The target was thiamine diphosphokinase from an unclassified Wolbachia, possibly just one domain of the protein.

Target sequence: MPSIVTGITGGAIDHILQNINIFLSTGSIFYTPSPPMVGYTLQKGITHFFSLPKNTKISLLGIPRAQISTKGLKWELHLSNLAFPGKNSCFNRSLGNKVSVEVHSGICLAMIYLETVDDAARHHVRQVKK

Its site spanned several strands, their neighbouring loops and a short helical stretch, with hydrophobic side chains lying among polar and charged ones. The binder was an antibody Fv with a heavy chain (HC) and a light chain (LC).

Starting design: VH: EVQLVESGGGLVQPGGSLRLSCAASGYLFPMAAINWVRQAPGKGLEWVGDIQFYFGVTNYNQNFKDRFTISRDKSKNTAYLQMNSLRAEDTAVYYCARTDNVVVGGQLEYYWGQGTLVTVSS VL: DIQMTQSPSSLSASVGDRVTITCRASESIGDRRFSSLNWFQQKPGKAPKLLIYSVKYLQSGVPSRFSGSGSGTDFTLTISSLQPEDFATYYCHQISIDYEAFGQGTKVEIK

All structures and binding changes here came from a computational model assessing predicted interfaces, and none was measured. Numbering is sequential along each chain, and residues without an HC or LC label belong to the target. Each variant was made from and compared with the reference, the best design up to that point.

## Variant 1: HC M31R, N101V and Y111V

HC M31 in CDR-H1 rested against Y40, F50, L52 and I112. In CDR-H3, HC N101 hydrogen-bonded to the F49 backbone and HC Y111 grazed M1. Computed against the starting design, the three mutations were strongly negative for binding, and no reliable pose emerged. Putting a charged arginine into a hydrophobic patch was a plausible cause, though it was not tested alone.

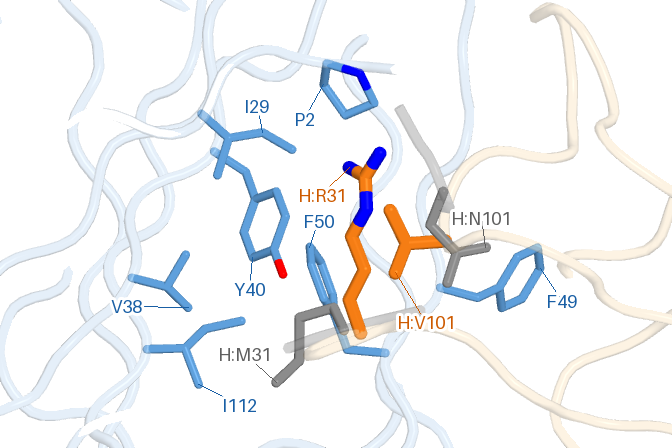
HC M31R and N101V near Y40, F49, F50 and I112, with old side chains in gray, new ones in orange and target residues in blue. Here and below, any dashes link polar atoms that lie close in one sampled model; the discussion ignores those that don't recur across predictions.

## Variant 2: HC N101L

Here only HC N101, the partner of the F49 backbone, was replaced. According to the structural model, leucine greatly decreased binding. It lay against F49 without the hydrogen bond, and HC F55 reached E115, while LC F34 lost S69 and LC I97 lost V99. In this setting, the new packing apparently did not make up for the lost contacts.

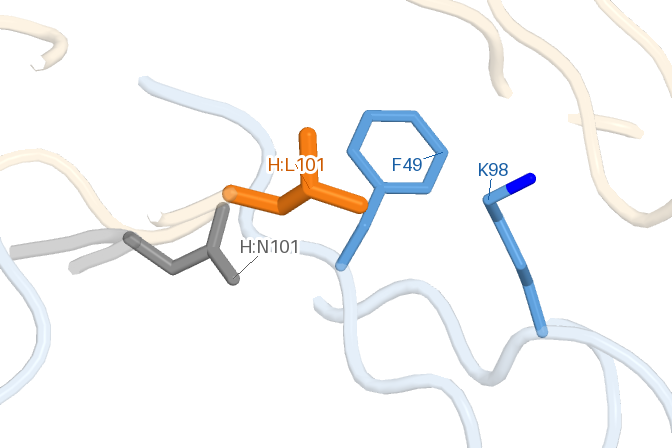
HC N101L beside F49 and K98.

## Variant 3: HC G26I and P30E, LC S36D

HC G26 had no lasting target contact, HC P30 sat against V38 and L114, and LC S36 touched F49. With these mutations, the binder was predicted to bind far less strongly, and it could not be placed with confidence. Both new carboxylates replaced residues facing nonpolar surface, where shedding water would probably be costly.

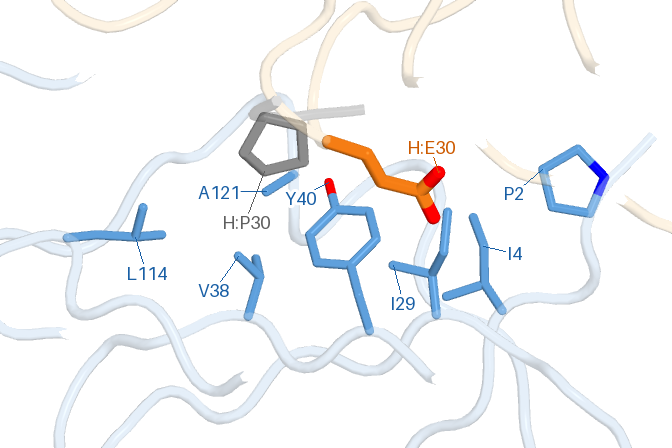
HC P30E near V38 and L114, with the variant overlaid on the earlier design's pose.

## Variant 4: HC D50Y and Q52A, LC Y53W

In CDR-H2, HC D50 lightly touched K98 and HC Q52 lay against S51, while the framework residue LC Y53 met I46. The change badly hurt predicted binding. HC Y50 hydrogen-bonded to S51 and touched K98, and LC W53 kept I46, but HC A52 scarcely reached S51. HC V57 and HC N59 also lost S51, suggesting that the altered loop fitted this strand poorly.

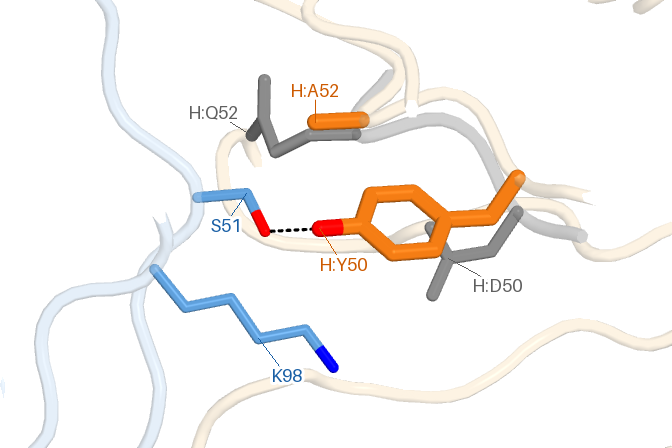
HC D50Y and Q52A beside S51 and K98.

## Variant 5: LC F34D

LC F34 in CDR-L1 covered S69, T70 and K71. Aspartate sharply impaired modelled binding and left no dependable pose. Although a lysine was nearby, the position seemed to need nonpolar bulk that a short, charged side chain could not supply.

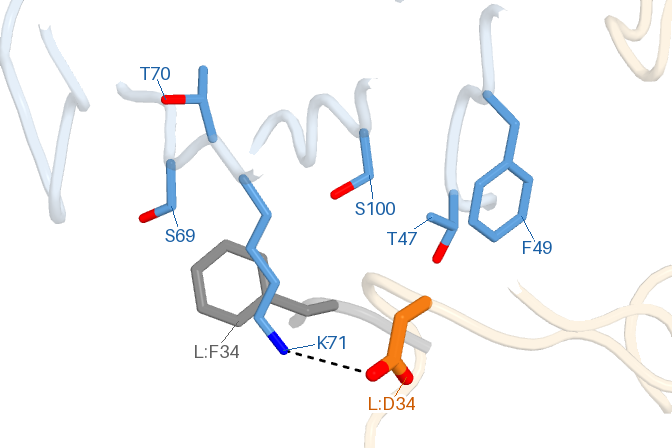
LC F34D near S69, T70 and K71.

## Variant 6: LC S96W

LC S96 in CDR-L3 only brushed F49 and K98. The computed effect of tryptophan was strongly negative for binding. The ring hardly touched K98, and the pose shifted. HC V102 traded Y40 for F49 and HC V103 gained H48, while HC N59 lost S51 and LC F34 lost S69. The extra bulk probably disturbed how the binder sat while adding little contact of its own.

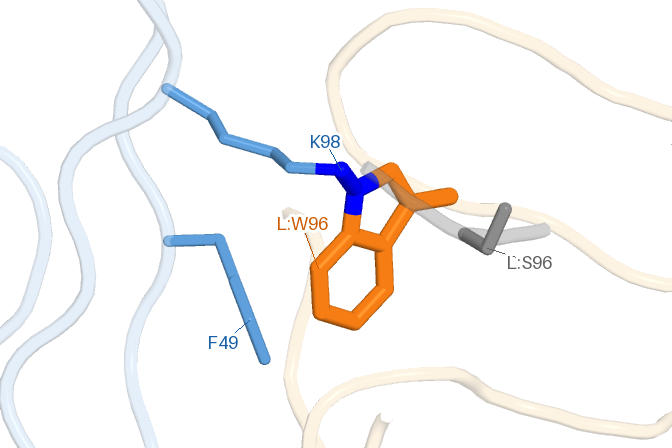
LC S96W near F49 and K98, with the old binder overlaid on the new pose.

## Variant 7: HC D50Y, Y54M and V104R

HC D50 skimmed K98, and HC V104 rested on P2. HC Y54 in CDR-H2 lay against L114 and hydrogen-bonded to T116 and to the backbone of both residues. According to the model, these mutations greatly decreased binding, with no trustworthy pose. Methionine lacks the tyrosine hydroxyl, which may have mattered, but the three effects could not be separated.

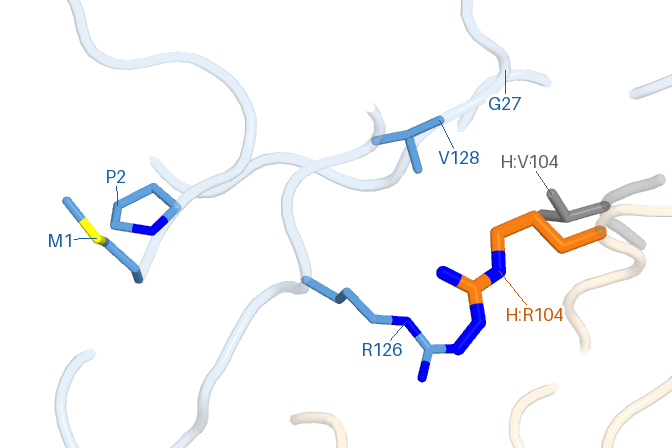
HC V104R near M1, P2 and G27.

## Variant 8: HC F55G

HC F55 in CDR-H2 lay across L52, P53 and L114. With glycine there, the binder was expected to bind far less strongly, and its placement became uncertain. Removing the ring presumably uncovered this hydrophobic patch and may also have loosened the loop.

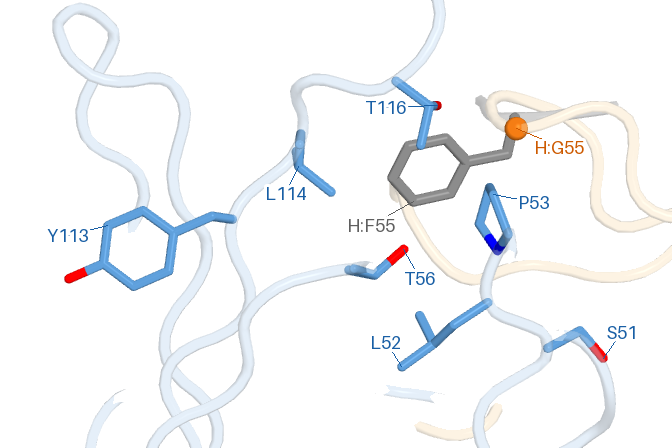
HC F55G beside L52, P53 and L114.

## Variant 9: HC Q52N and D100H, LC F34L

HC Q52 touched S51, HC D100 in CDR-H3 barely reached P2 and Y40, and LC F34 covered S69, T70 and K71. The change helped predicted binding, and this variant became the reference.

HC N52 hydrogen-bonded to the S51 backbone. HC H100 packed against I29 and Y40 and hydrogen-bonded to the latter, while LC L34 kept T70 and K71. Elsewhere, HC Y54 and HC F55 gained E115, and LC I97 exchanged V99 for F49. The shorter amide seemed well placed, and histidine probably suited the nonpolar surroundings better than aspartate, but no single mutation could be credited.

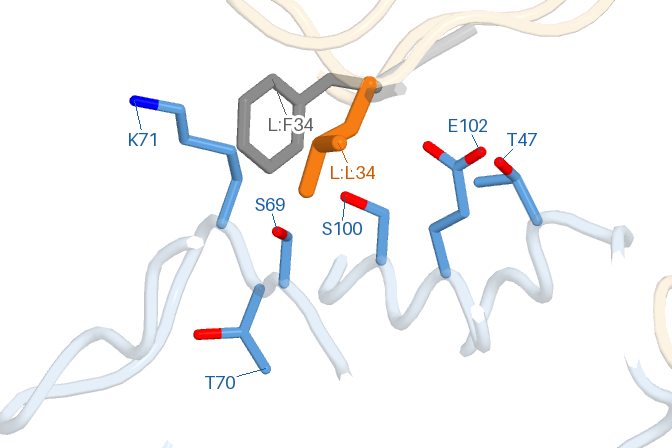
LC F34L near S69, T70 and K71.

## Variant 10: HC D50E and V103Y, LC S96Q

In the new reference, HC D50 formed a salt bridge with K98. HC V103 touched Q43 and I46, with a backbone hydrogen bond to Q43, and LC S96 brushed F49 and K98. The three mutations impaired modelled binding.

HC E50 kept the salt bridge and bonded to S51, HC Y103 moved its backbone bond to H48, and LC Q96 remained peripheral. HC Y54 lost E115, HC N59 lost S51 and LC I97 lost F49. With gains elsewhere too, the contacts did not clearly explain the decline.

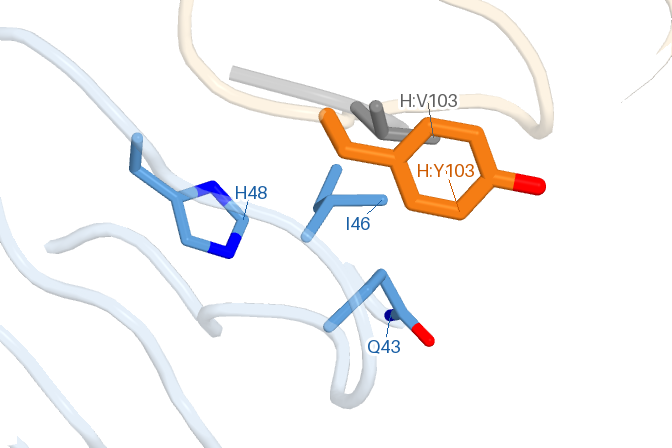
HC V103Y beside Q43, I46 and H48.

## Variant 11: HC P30S, LC I95V and S96W

HC P30 sat against L114, LC I95 in CDR-L3 leaned on F49, and LC S96 lay at the edge of F49 and K98. Computed against the reference, the set was strongly negative for binding. HC S30 hydrogen-bonded to D118, but HC Y27 lost its own bond there and HC H100 lost its bond to Y40. LC V95 kept F49, and LC W96 again made little contact. That tryptophan was a likely contributor, given variant 6.

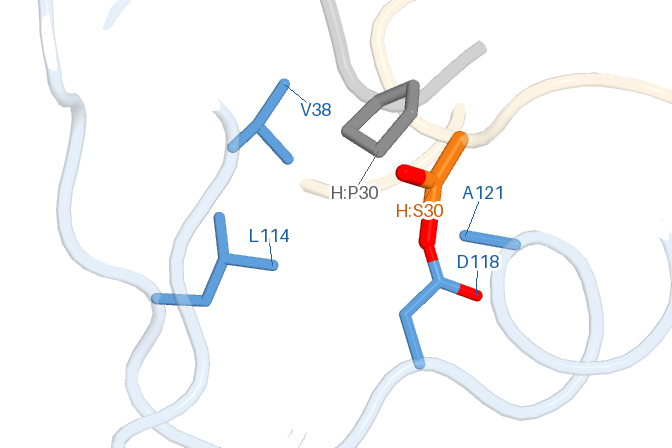
HC P30S near L114 and D118.

## Variant 12: HC F29V and M31Y, LC S96F

HC F29 in CDR-H1 covered P2, I4 and I29. HC M31 nestled among V38, Y40, F50, L52 and I112, and LC S96 made only glancing contact. According to the model, binding decreased greatly, and no credible pose remained. Valine may have underfilled one patch while tyrosine crowded the other, and a large ring at LC 96 was again suspect.

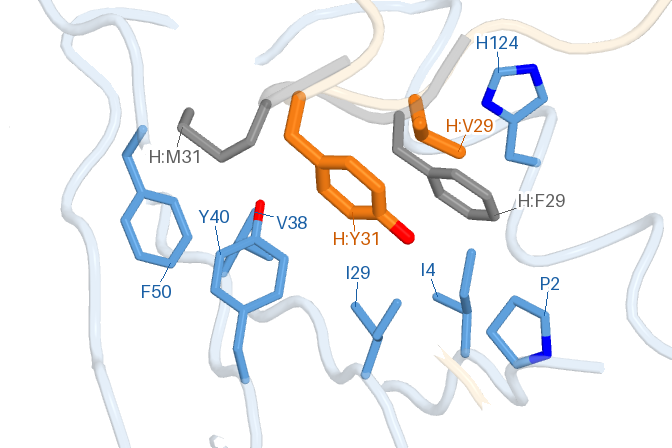
HC M31Y and F29V near I4, I29, Y40 and F50.

## Variant 13: LC S54P

LC S54 in CDR-L2 just reached I46. With proline, the binder was predicted to bind less strongly. LC P54 packed against I46 and HC M31 gained a backbone bond to Y40, but HC Y27 lost I4, HC V104 lost P2 and LC I97 lost F49. Proline's rigid backbone may have nudged the wider interface out of alignment.

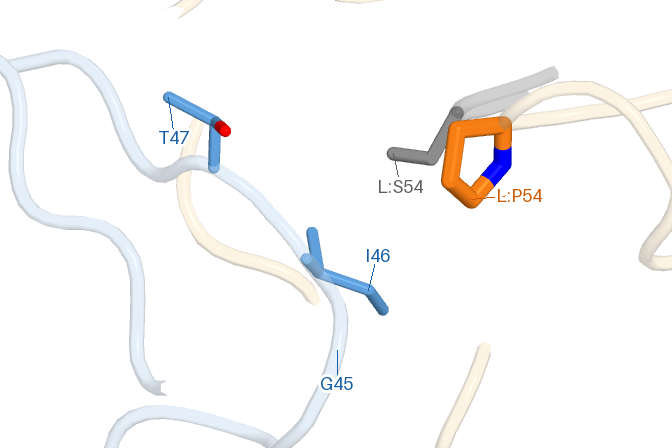
LC S54P beside G45, I46 and T47.

## Variant 14: LC D31F

LC D31 in CDR-L1 had no persistent target contact. The change was about neutral for predicted binding and was not carried forward. Phenylalanine reached S69, H78, L79 and H104, and HC N101 gained H48, while HC V103 lost Q43. The added contact at the rim apparently brought no net benefit.

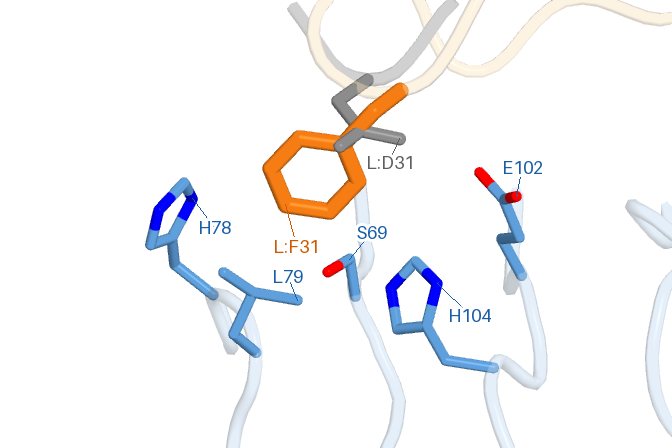
LC D31F near S69, H78, L79 and H104.

## Variant 15: HC Y27Q, Y54E and V104W

HC Y27 in CDR-H1 lay against I4, A120, A121 and H124 and hydrogen-bonded to D118. HC Y54 touched L114 and D118 and bonded to E115 and T116, while HC V104 met P2 and I29. The mutations severely impaired modelled binding.

Neither HC Q27 nor HC E54 held a contact, and HC W104 kept only P2. HC P30 also lost L114, and HC H100 lost its bond to Y40. Losing both tyrosines probably released this side of the site, and glutamate may have been repelled by E115 and D118.

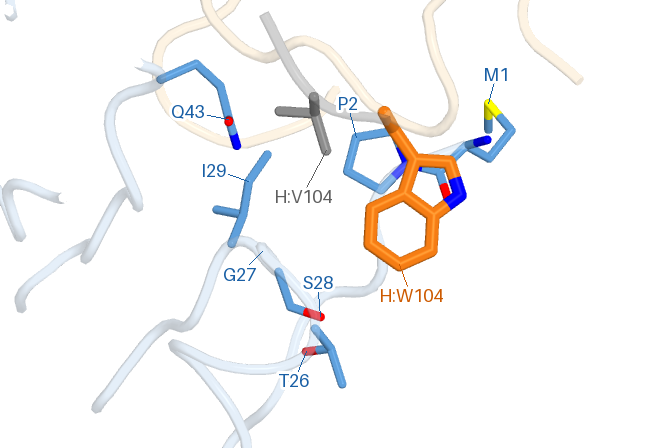
HC V104W near P2 and I29.

## Variant 16: HC N101L

In the current reference, HC N101 packed against F49, and the two were joined by a backbone-to-backbone hydrogen bond. Computed against that reference, leucine was positive for binding and was carried forward.

HC L101 kept both interactions. New backbone hydrogen bonds linked HC V103 to H48, LC L34 to S100 and LC I97 to K98, although HC Y27 lost I4, HC Y54 lost E115 and HC N59 lost S51. The same mutation had done badly in variant 2, where the bond to F49 disappeared. The mutations from variant 9 may have positioned the loop so that its backbone held F49, leaving the side chain free to be hydrophobic.

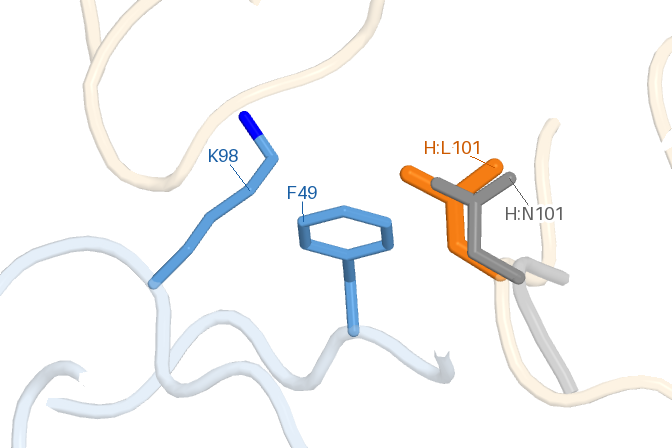
HC N101L beside F49 and K98.

## The resulting design

Variant 16 was the best overall, carrying HC Q52N, D100H and N101L with LC F34L. Its predicted binding was far better than that of the start, although the interface was modelled with only moderate confidence.

Final design: VH: EVQLVESGGGLVQPGGSLRLSCAASGYLFPMAAINWVRQAPGKGLEWVGDINFYFGVTNYNQNFKDRFTISRDKSKNTAYLQMNSLRAEDTAVYYCARTHLVVVGGQLEYYWGQGTLVTVSS VL: DIQMTQSPSSLSASVGDRVTITCRASESIGDRRLSSLNWFQQKPGKAPKLLIYSVKYLQSGVPSRFSGSGSGTDFTLTISSLQPEDFATYYCHQISIDYEAFGQGTKVEIK

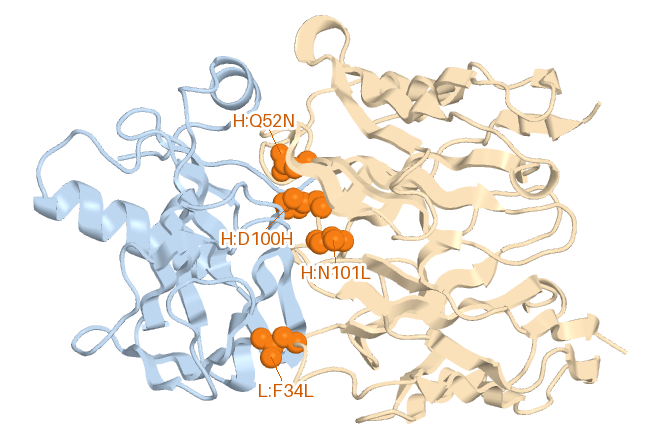
The whole final complex, with the target in pale blue, the binder in pale orange and side chains that differ from the start as orange spheres.

## What the predictions favored

The predictions favored nonpolar side chains matched in size to the target's hydrophobic patches. Single mutations supported a ring at HC 55 over L52, P53 and L114, and nonpolar bulk at LC 34 against T70 and K71, where leucine also served. Combined mutations suggested, less firmly, keeping HC F29 by I4 and I29, HC P30 by L114, and HC M31 among Y40, F50, L52 and I112.

Polar contacts complemented that packing: HC Y27 with D118, HC Y54 with T116, HC D50 with K98, HC N52 with the S51 backbone and HC H100 with Y40. Leucine at HC 101 was favored over asparagine only in the later background, where its backbone stayed paired with F49.

The predictions argued against aspartate at LC 34, glycine at HC 55, proline at LC 54 and tryptophan at LC 96, where small serine fared best. Charges facing the hydrophobic patches were also suspect, and an extra aromatic at LC 31 offered no predicted gain.